# Designing a minibinder against a secreted Synechococcus protein, one swap at a time

The target is a putative conserved secreted protein from unclassified Synechococcus, and the sequence shown may be only one domain of it.

Target sequence: MGWLVCAQPVCGFDREQVLEQMRQSRPADLQVLIERPAPVGTMSIGIYGVKPTPSNPDTRSYQLWEESASDLNVYFESVNCSTAKPVRVKRTQLVVYVRTLNPGGPITDVNREDHLVWWAACVPEVAGTDPATLRQKALDLGFSTLIPEQQEQFPALAR

Starting binder, 87 residues: MEKVTKEDFEELKKFVKKARKEKLSKKEFLKELKEFQKKYPAFRFKSKQQRLLRKILINNLLNFVHSYPDADEDAFFDMLERFLLGR

Co-folded model of the target and the binder:
């Protein structure tokens, strides 16, 4: 019965309205770094608003844009771009992740996002380039390419 | 369903800035958000049709409220304004 099936009641309306609002809210300077099919629609990850932080010349801040057919999240993250401590700081509502990276080192499915983000924020001229191809660029910039990757995590509760 | 006006958005902006300055926990923020929504019904988004919008709004407000102090406030509110007002 069609009226009963109005139990599919607005997914088109609500979803379509939200998708249009997402498209309208995309920043003009959004750098899409990952875009792939998902079980529902497309998953996209990018960054925008990259700028140096006032308190630390090695650090840049940016917003992470994480979009799917059923969600949009904007996170506030930073990277350390120094040759001694290349780091991505990923902040969620409950946890701060500090991820030490090895620019120019091996890329896996696990670390690919972190490297794409780090390169786009720290070295914008190669934003979006496959990080697996950037060993020589990392050496030219002074990175050893031998940094052990690791993750530390801390509560975000001080906030 | 009421439409979010520019005046409504400015009140939301004040609320969020205050919550961030006061370093409200998630639980505290959600409690104060409910009081804010009583005063500003345009943000209630109570219907099933608006569940996705409500989820996205609340999660992104929390992401900003708990962000580091140097987070780009203007960039956040510019995006949020475009999202809510459709501009």
């Amino acid at each position: 019965m069609g009226w009963l099936v109005c139990a599919q009641p607005v997914c088109g309306f609500d979803r379509e309205q939200v998708l249009e609002q997402m498209r309208q809210s995309r920043p003009a300077d959004l750098q899409v770094l990952i875009e792939r099919p998902a079980p529902v629609g497309t998953m996209s990850i990018g960054i925008y608003g990259v700028k140096p932080t006032p308190s630390n010349p090695d650090t840049r801040s940016y917003q992470l844009w994480e979009e799917s057919a059923s969600d949009l999240n904007v996170y506030f993250e930073s990277v350390n771009c120094s040759t001694a401590k290349p780091v991505r700081v990923k902040r969620t509502q409950l946890v701060v992740y500090v991820r030490t990276l090895n620019p120019g080192g091996p890329i896996t499915d696990v670390n690919r996002e972190d490297h794409l983000v780090w390169w786009a924020a720290c070295v914008p001229e190669v934003a979006g380039t496959d990080p697996a191809t950037l060993r020589q660029k990392a050496l030219d910039l002074g990175f050893s390419t031998l940094i052990p990757e690791q993750q530390e995590q801390f509560p975000a509760l001080a906030r | 369903m009421e439409k979010v006006t520019k005046e409504d958005f400015e009140e939301l902006k004040k609320f969020v800035k205050k919550a961030r300055k006061e370093k409200l926990s998630k639980k505290e923020f959600l409690k104060e958000l409910k009081e804010f929504q009583k005063k500003y019904p345009a943000f209630r988004f109570k219907s099933k049709q608006q569940r996705l919008l409500r989820k996205i709004l609340i999660n992104n407000l929390l992401n900003f409220v708990h962000s580091y102090p140097d987070a780009d406030e203007d960039a956040f509110f510019d995006m949020l304004e475009r999202f809510l007002l459709g501009r």

Every structure and every outcome below is computed, not measured, so all statements about binding are predictions.

## Trial 1: G86R

Should the binder carry G86R, its predicted affinity for the target will hold about steady. The reference is the starting design, and it stays in place.

Position 86 is next to last in the binder, in the loop after helix 4. The glycine there has no side chain to offer and only grazes the target's Q24. The arginine is long enough to lie against the target's Q21. That is a new contact, but with a neutral, polar residue, so the added positive charge finds no opposite charge to pair with. This may be why the extra reach counts for little.

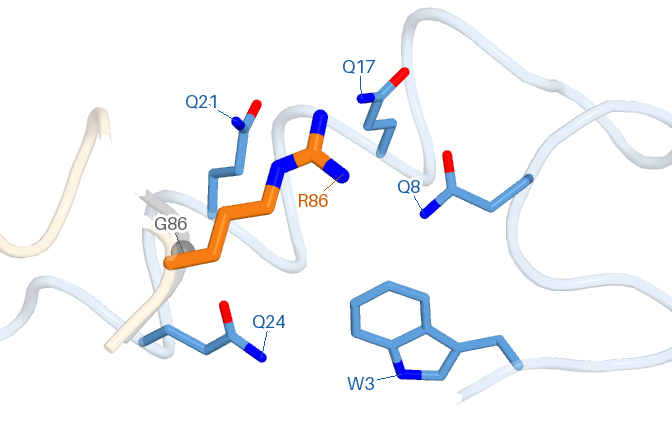
Close-up of G86R, with the old side chain in gray, the new one in orange and target residues W3, Q8, Q17, Q21 and Q24 in blue. The close-ups each come from a single predicted structure, whose polar contacts are dashed; the text follows the consensus of the predictions, so the two can differ.

## Trial 2: L52I

According to the prediction, L52I makes the binder better at holding the target. The swap is carried forward, and the reference is now the starting design plus L52I.

Position 52 is on helix 3, the segment that supplies much of the binding surface. The leucine sits against V18 and S70 of the target, and the isoleucine sits against the same two residues. Both side chains are oily and equal in size; only the branching differs. The listed contacts therefore don't explain the gain. A slightly better fit of the isoleucine's shape beside V18 is a reasonable guess, no more.

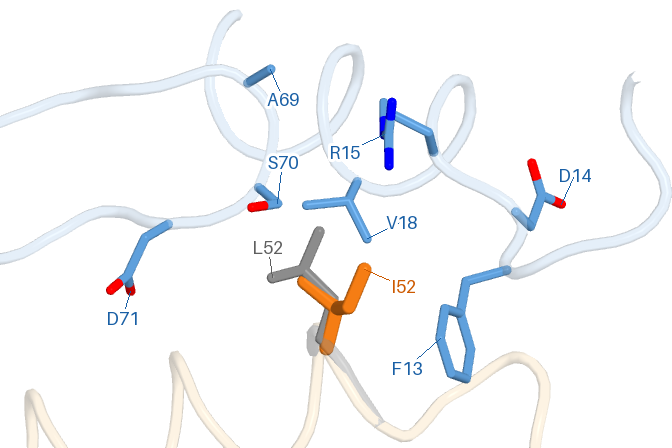
Close-up of L52I, with target residues F13, D14, R15, V18, A69, S70 and D71.

## Trial 3: L53A

Re: L53A on this binder, the model expects it to bind the target far more loosely. The reference keeps its leucine.

L53 is the next residue along helix 3. In the reference it has only marginal contact with the target's V18 and Q21, so little seems to be at stake. Yet with alanine the prediction no longer settles on a trustworthy way for the two proteins to dock. Alanine is also oily but much smaller, so the likely loss is the leucine's bulk. The slim contacts alone don't account for so large a drop.

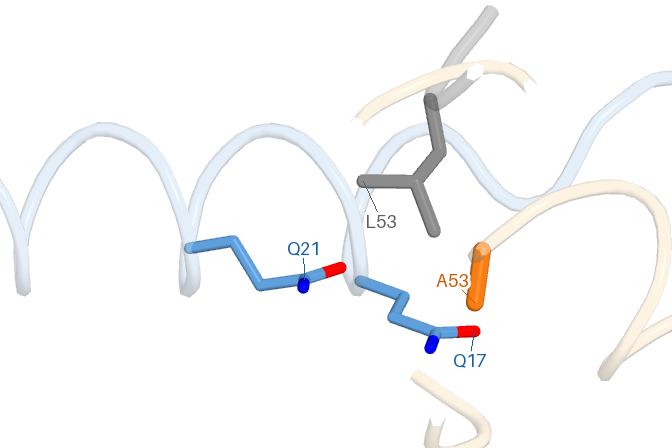
Close-up of L53A, the variant laid onto the earlier design's pose, with target residues Q17 and Q21.

## Trial 4: S25N

With S25N, the binder may well bind the target about as before, as far as the prediction can tell. The reference is unchanged.

This is the binder's own S25, in a loop, not the target's S25, which appears in later trials. The binder's serine makes only a slight contact with the target's R159. The asparagine makes no lasting contact at all. Both side chains are small, polar and uncharged, and neither has much to offer an arginine. Losing a touch this faint would be expected to cost little.

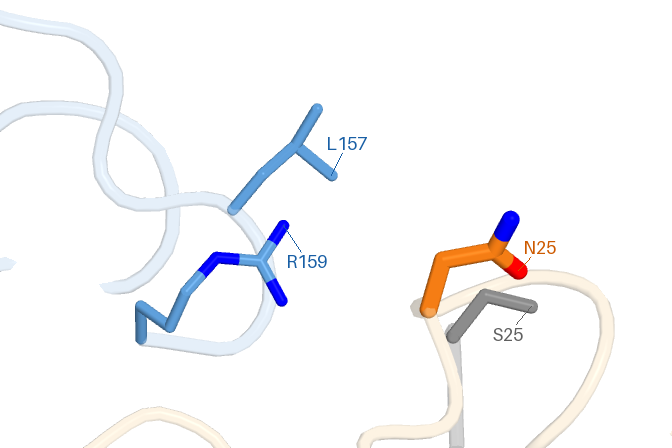
Close-up of S25N, with target residues L157 and R159.

## Trial 5: N63F

Taken on its own, N63F appears to disfavor binding strongly in the model. The reference keeps its asparagine.

N63 is in helix 3 and does several jobs at once. Its side chain hydrogen-bonds to the backbone of the target's V74 and to Q93, and it also rests against Y75. Phenylalanine has no polar group in its side chain to replace those hydrogen bonds. The binder is now predicted to dock in a different arrangement, with F63 against the target's R91 and V96. The likely lesson is that an oily ring cannot stand in for a polar side chain here.

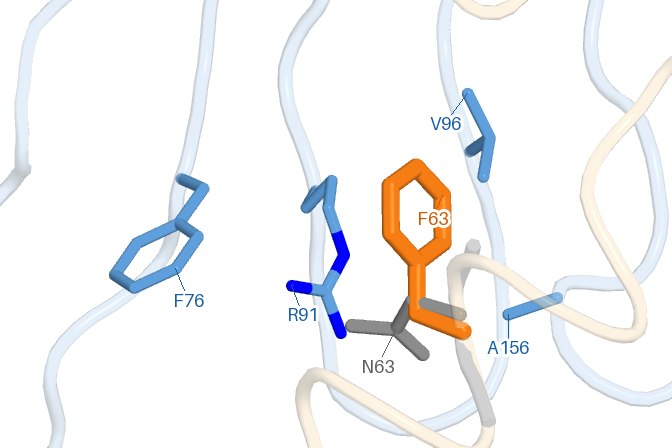
Close-up of N63F, the old binder laid onto the new pose, with target residues F76, R91, V96 and A156.

## Trial 6: A75Y

Should the binder carry A75Y, its predicted affinity for the target will fall steeply. The swap is not kept.

A75 is at the start of helix 4, where its small side chain lightly meets the target's Y48 and Q63. The tyrosine lies against Y48 and G49 instead, and the whole binder shifts. K26 of the binder gains a contact with Q93, but N63 loses its hydrogen bond to that same residue. On helix 4, M79 moves off the target's S25, and R82 loses its hydrogen bond to that serine's backbone. A ring is probably too bulky for the space alanine occupies.

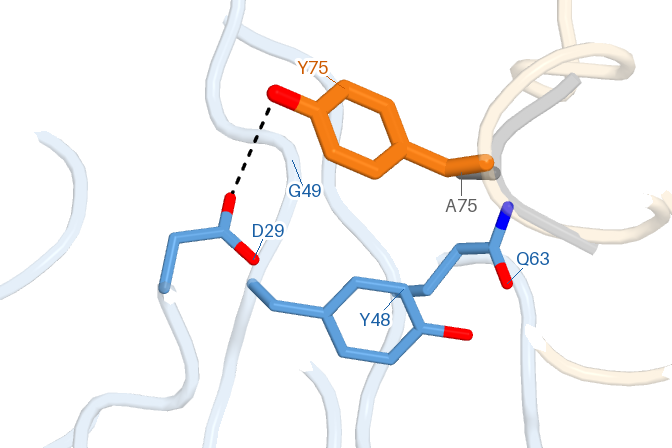
Close-up of A75Y, with target residues D29, Y48, G49 and Q63.

## Trial 7: A75W

According to the prediction, A75W makes the binder far worse at holding the target. Alanine stays at position 75 in the reference.

The starting point is the same: a small alanine with light contact to the target's Y48 and Q63. Tryptophan is larger still than tyrosine, and with it the model finds no docked arrangement it can trust. With no reliable pose, there are no new contacts to read. Size is again the plausible culprit, since both large aromatic side chains tried here are predicted to do badly.

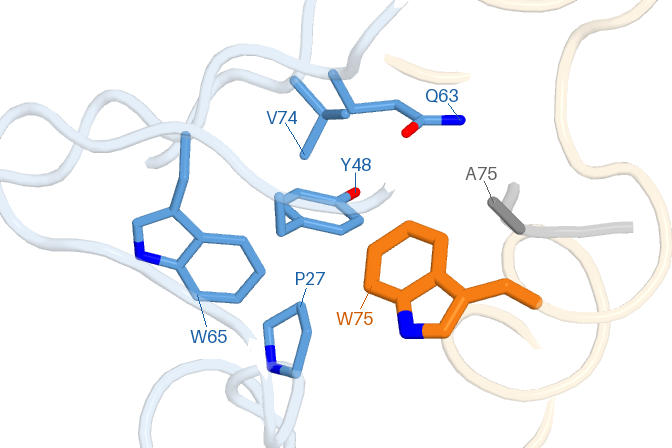
Close-up of A75W, with target residues P27, Y48, Q63, W65 and V74.

## Trial 8: M79Y

Re: M79Y on this binder, it is predicted to bind the target much like the reference, which keeps its methionine.

M79 is one turn further along helix 4 and rests against the target's S25, W65 and V74. The tyrosine keeps all three contacts and adds L72. Elsewhere in the binder, I56 also reaches L72, and N60 gains a contact with N73. On paper that is a richer interface, yet no benefit is predicted. The position seems to accept either a flexible oily side chain or an aromatic one, and the contacts don't show why the additions bring nothing.

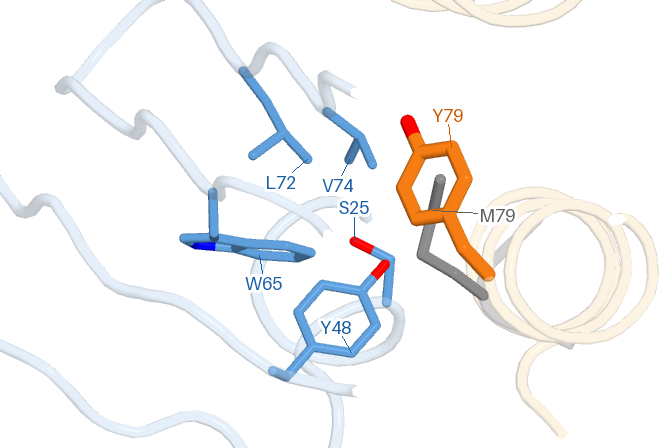
Close-up of M79Y, with target residues S25, Y48, W65, L72 and V74.

## Trial 9: N60P

With N60P, the binder may well bind the target far less avidly, according to the model. The reference stays as it was.

N60 is in helix 3, and its side chain hydrogen-bonds to the backbone of the target's L72 and V74. Proline still lies against both residues, but its side chain cannot form hydrogen bonds. The pose shifts as well: I52 leaves S70, I56 leaves D71, and N63 loses its hydrogen bond to Q93. Proline also tends to disturb a helix, so the damage probably goes beyond this one side chain.

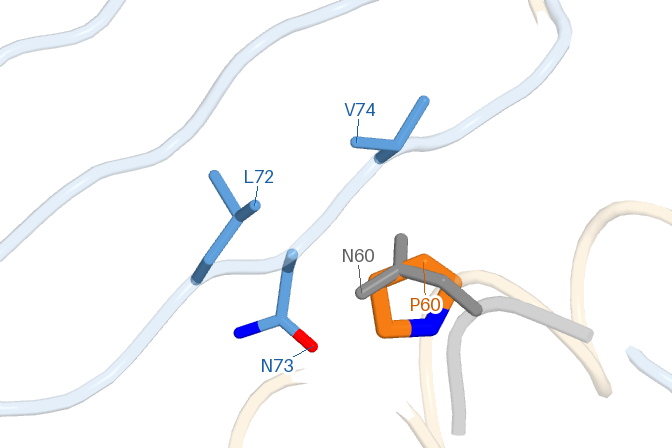
Close-up of N60P, with target residues L72, N73 and V74.

## Trial 10: R51K

Taken on its own, R51K appears close to binding-neutral in the prediction. The arginine remains in the reference.

Position 51 is on helix 3, just before I52. The arginine has no lasting contact with the target, and the lysine that replaces it only skims the target's D14. Both side chains are long and positively charged, so the swap preserves the chemistry. A faint approach to an acidic residue is apparently too little to shift the outcome.

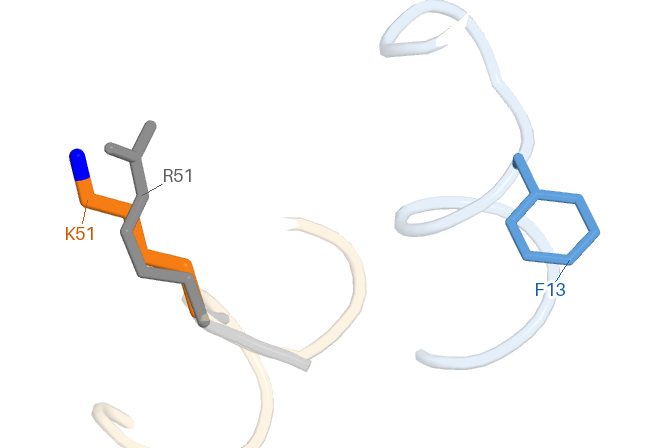
Close-up of R51K, with target residue F13.

## Trial 11: L53K

Should the binder carry L53K, its predicted affinity for the target will drop sharply. L53 stays.

This is the helix 3 leucine that has slight contact with the target's V18 and Q21. Lysine is long, so it does not lack reach, but it puts a positive charge where an oily group was. Once more the model finds no docking arrangement it can trust. Alanine is oily but small, lysine is long but charged, and both are predicted to fail. The position probably needs a side chain that is both bulky and oily.

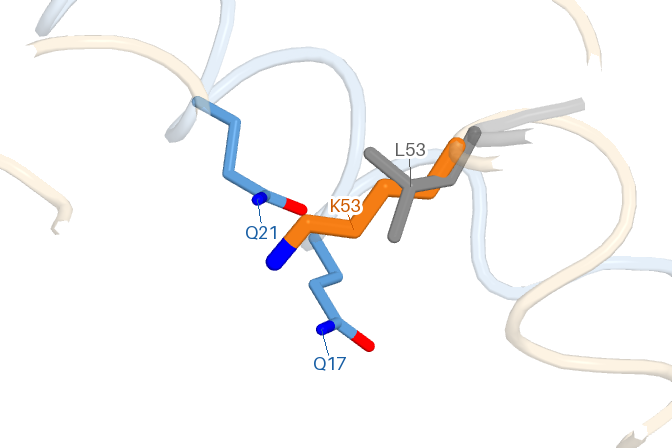
Close-up of L53K, the variant laid onto the earlier design's pose, with target residues Q17 and Q21.

## Trial 12: N60Q

According to the prediction, N60Q makes the binder much worse at holding the target. The reference keeps N60.

Glutamine carries the same polar group as asparagine on a side chain one carbon longer. In the model it still hydrogen-bonds to the backbone of the target's L72 and V74, and it also presses against N73 and V74. Nothing in that list looks like a loss, so the contacts don't explain the result. The extra length may simply fit poorly in a tight spot.

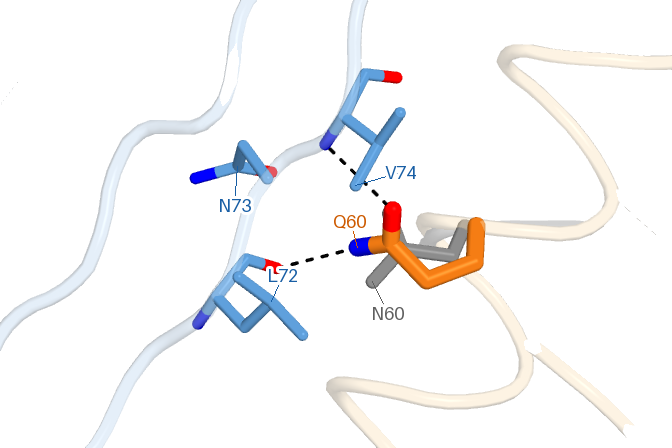
Close-up of N60Q, with target residues L72, N73 and V74.

## Trial 13: D72Y

Re: D72Y on this binder, it is predicted to bind the target more loosely. The reference retains its aspartate.

D72 is in the loop before helix 4, where its negative charge forms a salt bridge with the target's K51. Tyrosine has no such charge and turns to the target's F76 instead. The pose shifts: N63 loses its hydrogen bonds to V74 and Q93, and S67 leaves F76. The binder's R20 also comes near the target's R159, setting two positive charges close together. K55 and I56 pick up new contacts, with S70 and L72, but these don't make up the difference. Losing the charge pair is a likely part of the cost.

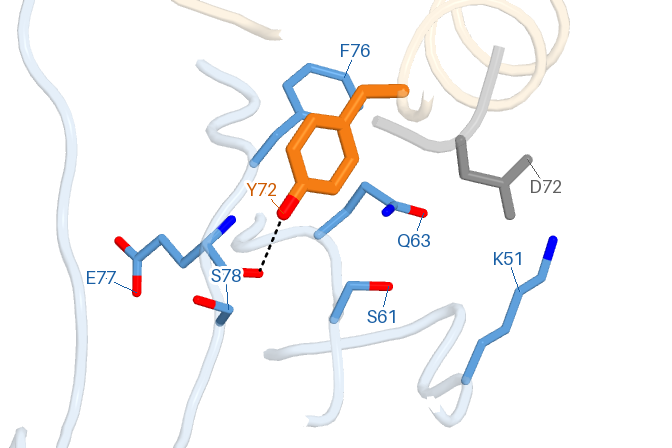
Close-up of D72Y, with target residues K51, S61, Q63, F76, E77 and S78.

## Trial 14: R82H

With R82H, the binder may well bind the target far less avidly, the model suggests. R82 stays in the reference.

R82 is on helix 4, where its side chain hydrogen-bonds to the backbone of the target's S25 and rests against that residue. Histidine, which is shorter, keeps the contact but not the hydrogen bond. M79 also moves off S25, while I56 gains L72. The arginine's reach probably matters here.

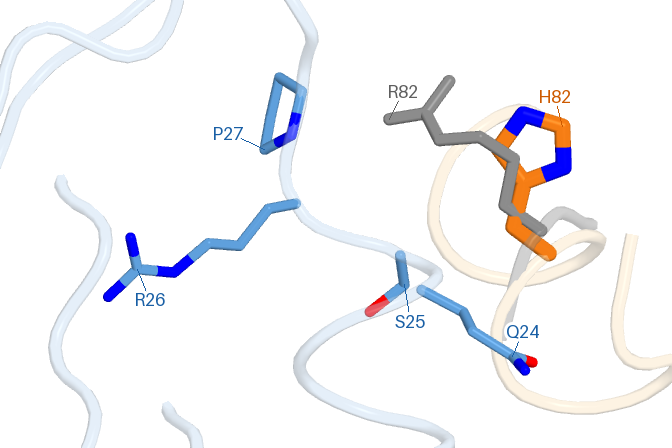
Close-up of R82H, with target residues Q24, S25, R26 and P27.

## Trial 15: A75D

Taken on its own, A75D appears roughly binding-neutral in the prediction. The alanine is kept.

In place of alanine's light contact with Y48 and Q63, the aspartate forms a salt bridge with the target's K51. Unlike tyrosine and tryptophan, it is small enough to be tolerated. The new charge pair brings no predicted gain, perhaps because D72 already pairs with the same lysine.

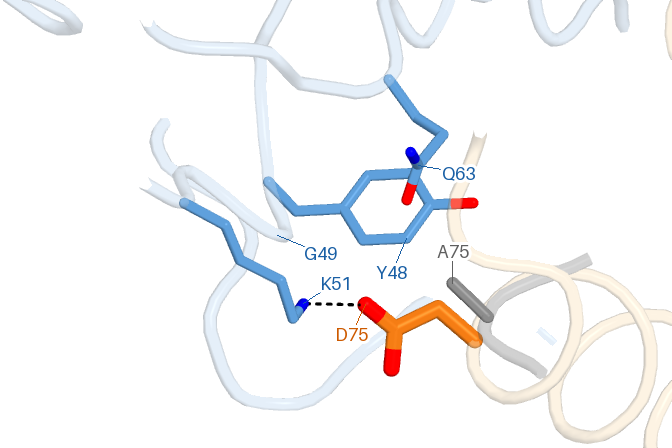
Close-up of A75D, with target residues Y48, G49, K51 and Q63.

## Trial 16: Y68P

Should the binder carry Y68P, its predicted affinity for the target will rise. The swap is carried forward, joining L52I in the reference.

Position 68 is in the loop after helix 3. The tyrosine touches the target's E77 and R91; the smaller proline keeps only R91. I56 gains L72, but that same gain accompanies several swaps that don't help, so it explains little. Proline's stiffness may suit this loop, though the contacts don't show it.

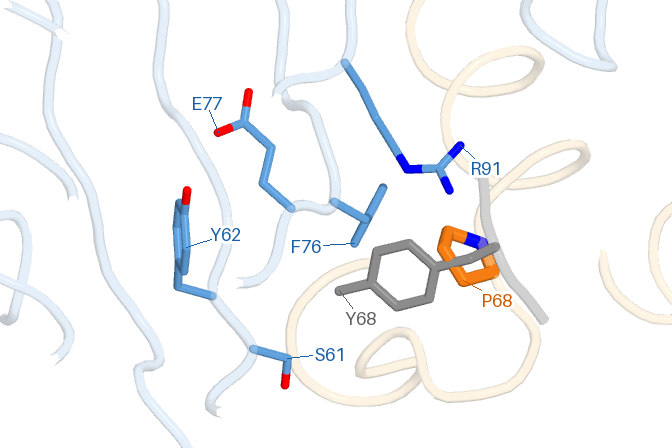
Close-up of Y68P, with target residues S61, Y62, F76, E77 and R91.

## The best design

The overall best is the starting design with L52I and Y68P, predicted to bind far better than the start.

Final binder: MEKVTKEDFEELKKFVKKARKEKLSKKEFLKELKEFQKKYPAFRFKSKQQRILRKILINNLLNFVHSPPDADEDAFFDMLERFLLGR

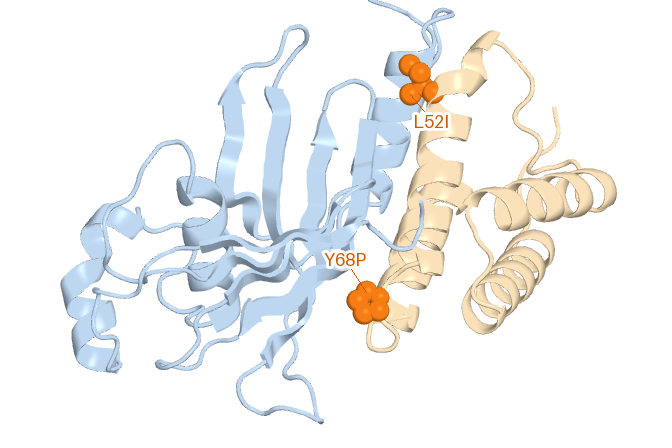
The whole final complex, with the target in pale blue, the binder in pale orange and the side chains that differ from the start as orange spheres.

## What this target wants from a binder

The predictions favor a binder that lays helix 3 and helix 4 against the target and keeps a few exacting positions intact.

On helix 3, positions 52 and 53 want oily side chains: isoleucine is favored over leucine at 52, and leucine over alanine or lysine at 53. Position 60 wants asparagine, whose side chain bonds to the backbone of the target's L72 and V74; proline and even the closely related glutamine are predicted to do much worse. Position 63 also favors asparagine over phenylalanine, for its hydrogen bonds.

In the loop between the helices, proline is favored over tyrosine at 68, and a negative charge at 72 suits the target's K51. On helix 4, position 75 should stay small: alanine and aspartate are about equal, while large aromatics are predicted to fail. Position 79 accepts methionine or tyrosine. Position 82 favors arginine, which reaches the backbone of the target's S25, over histidine.

Avoid bulk at 75, proline inside helix 3, and the loss of polar groups that bond to the target's backbone. Edge positions such as 25, 51 and 86 show little predicted effect in the single swaps tried. And don't judge a design by its number of contacts: M79Y adds several for no predicted gain, while L52I is predicted to help without changing any at its own position.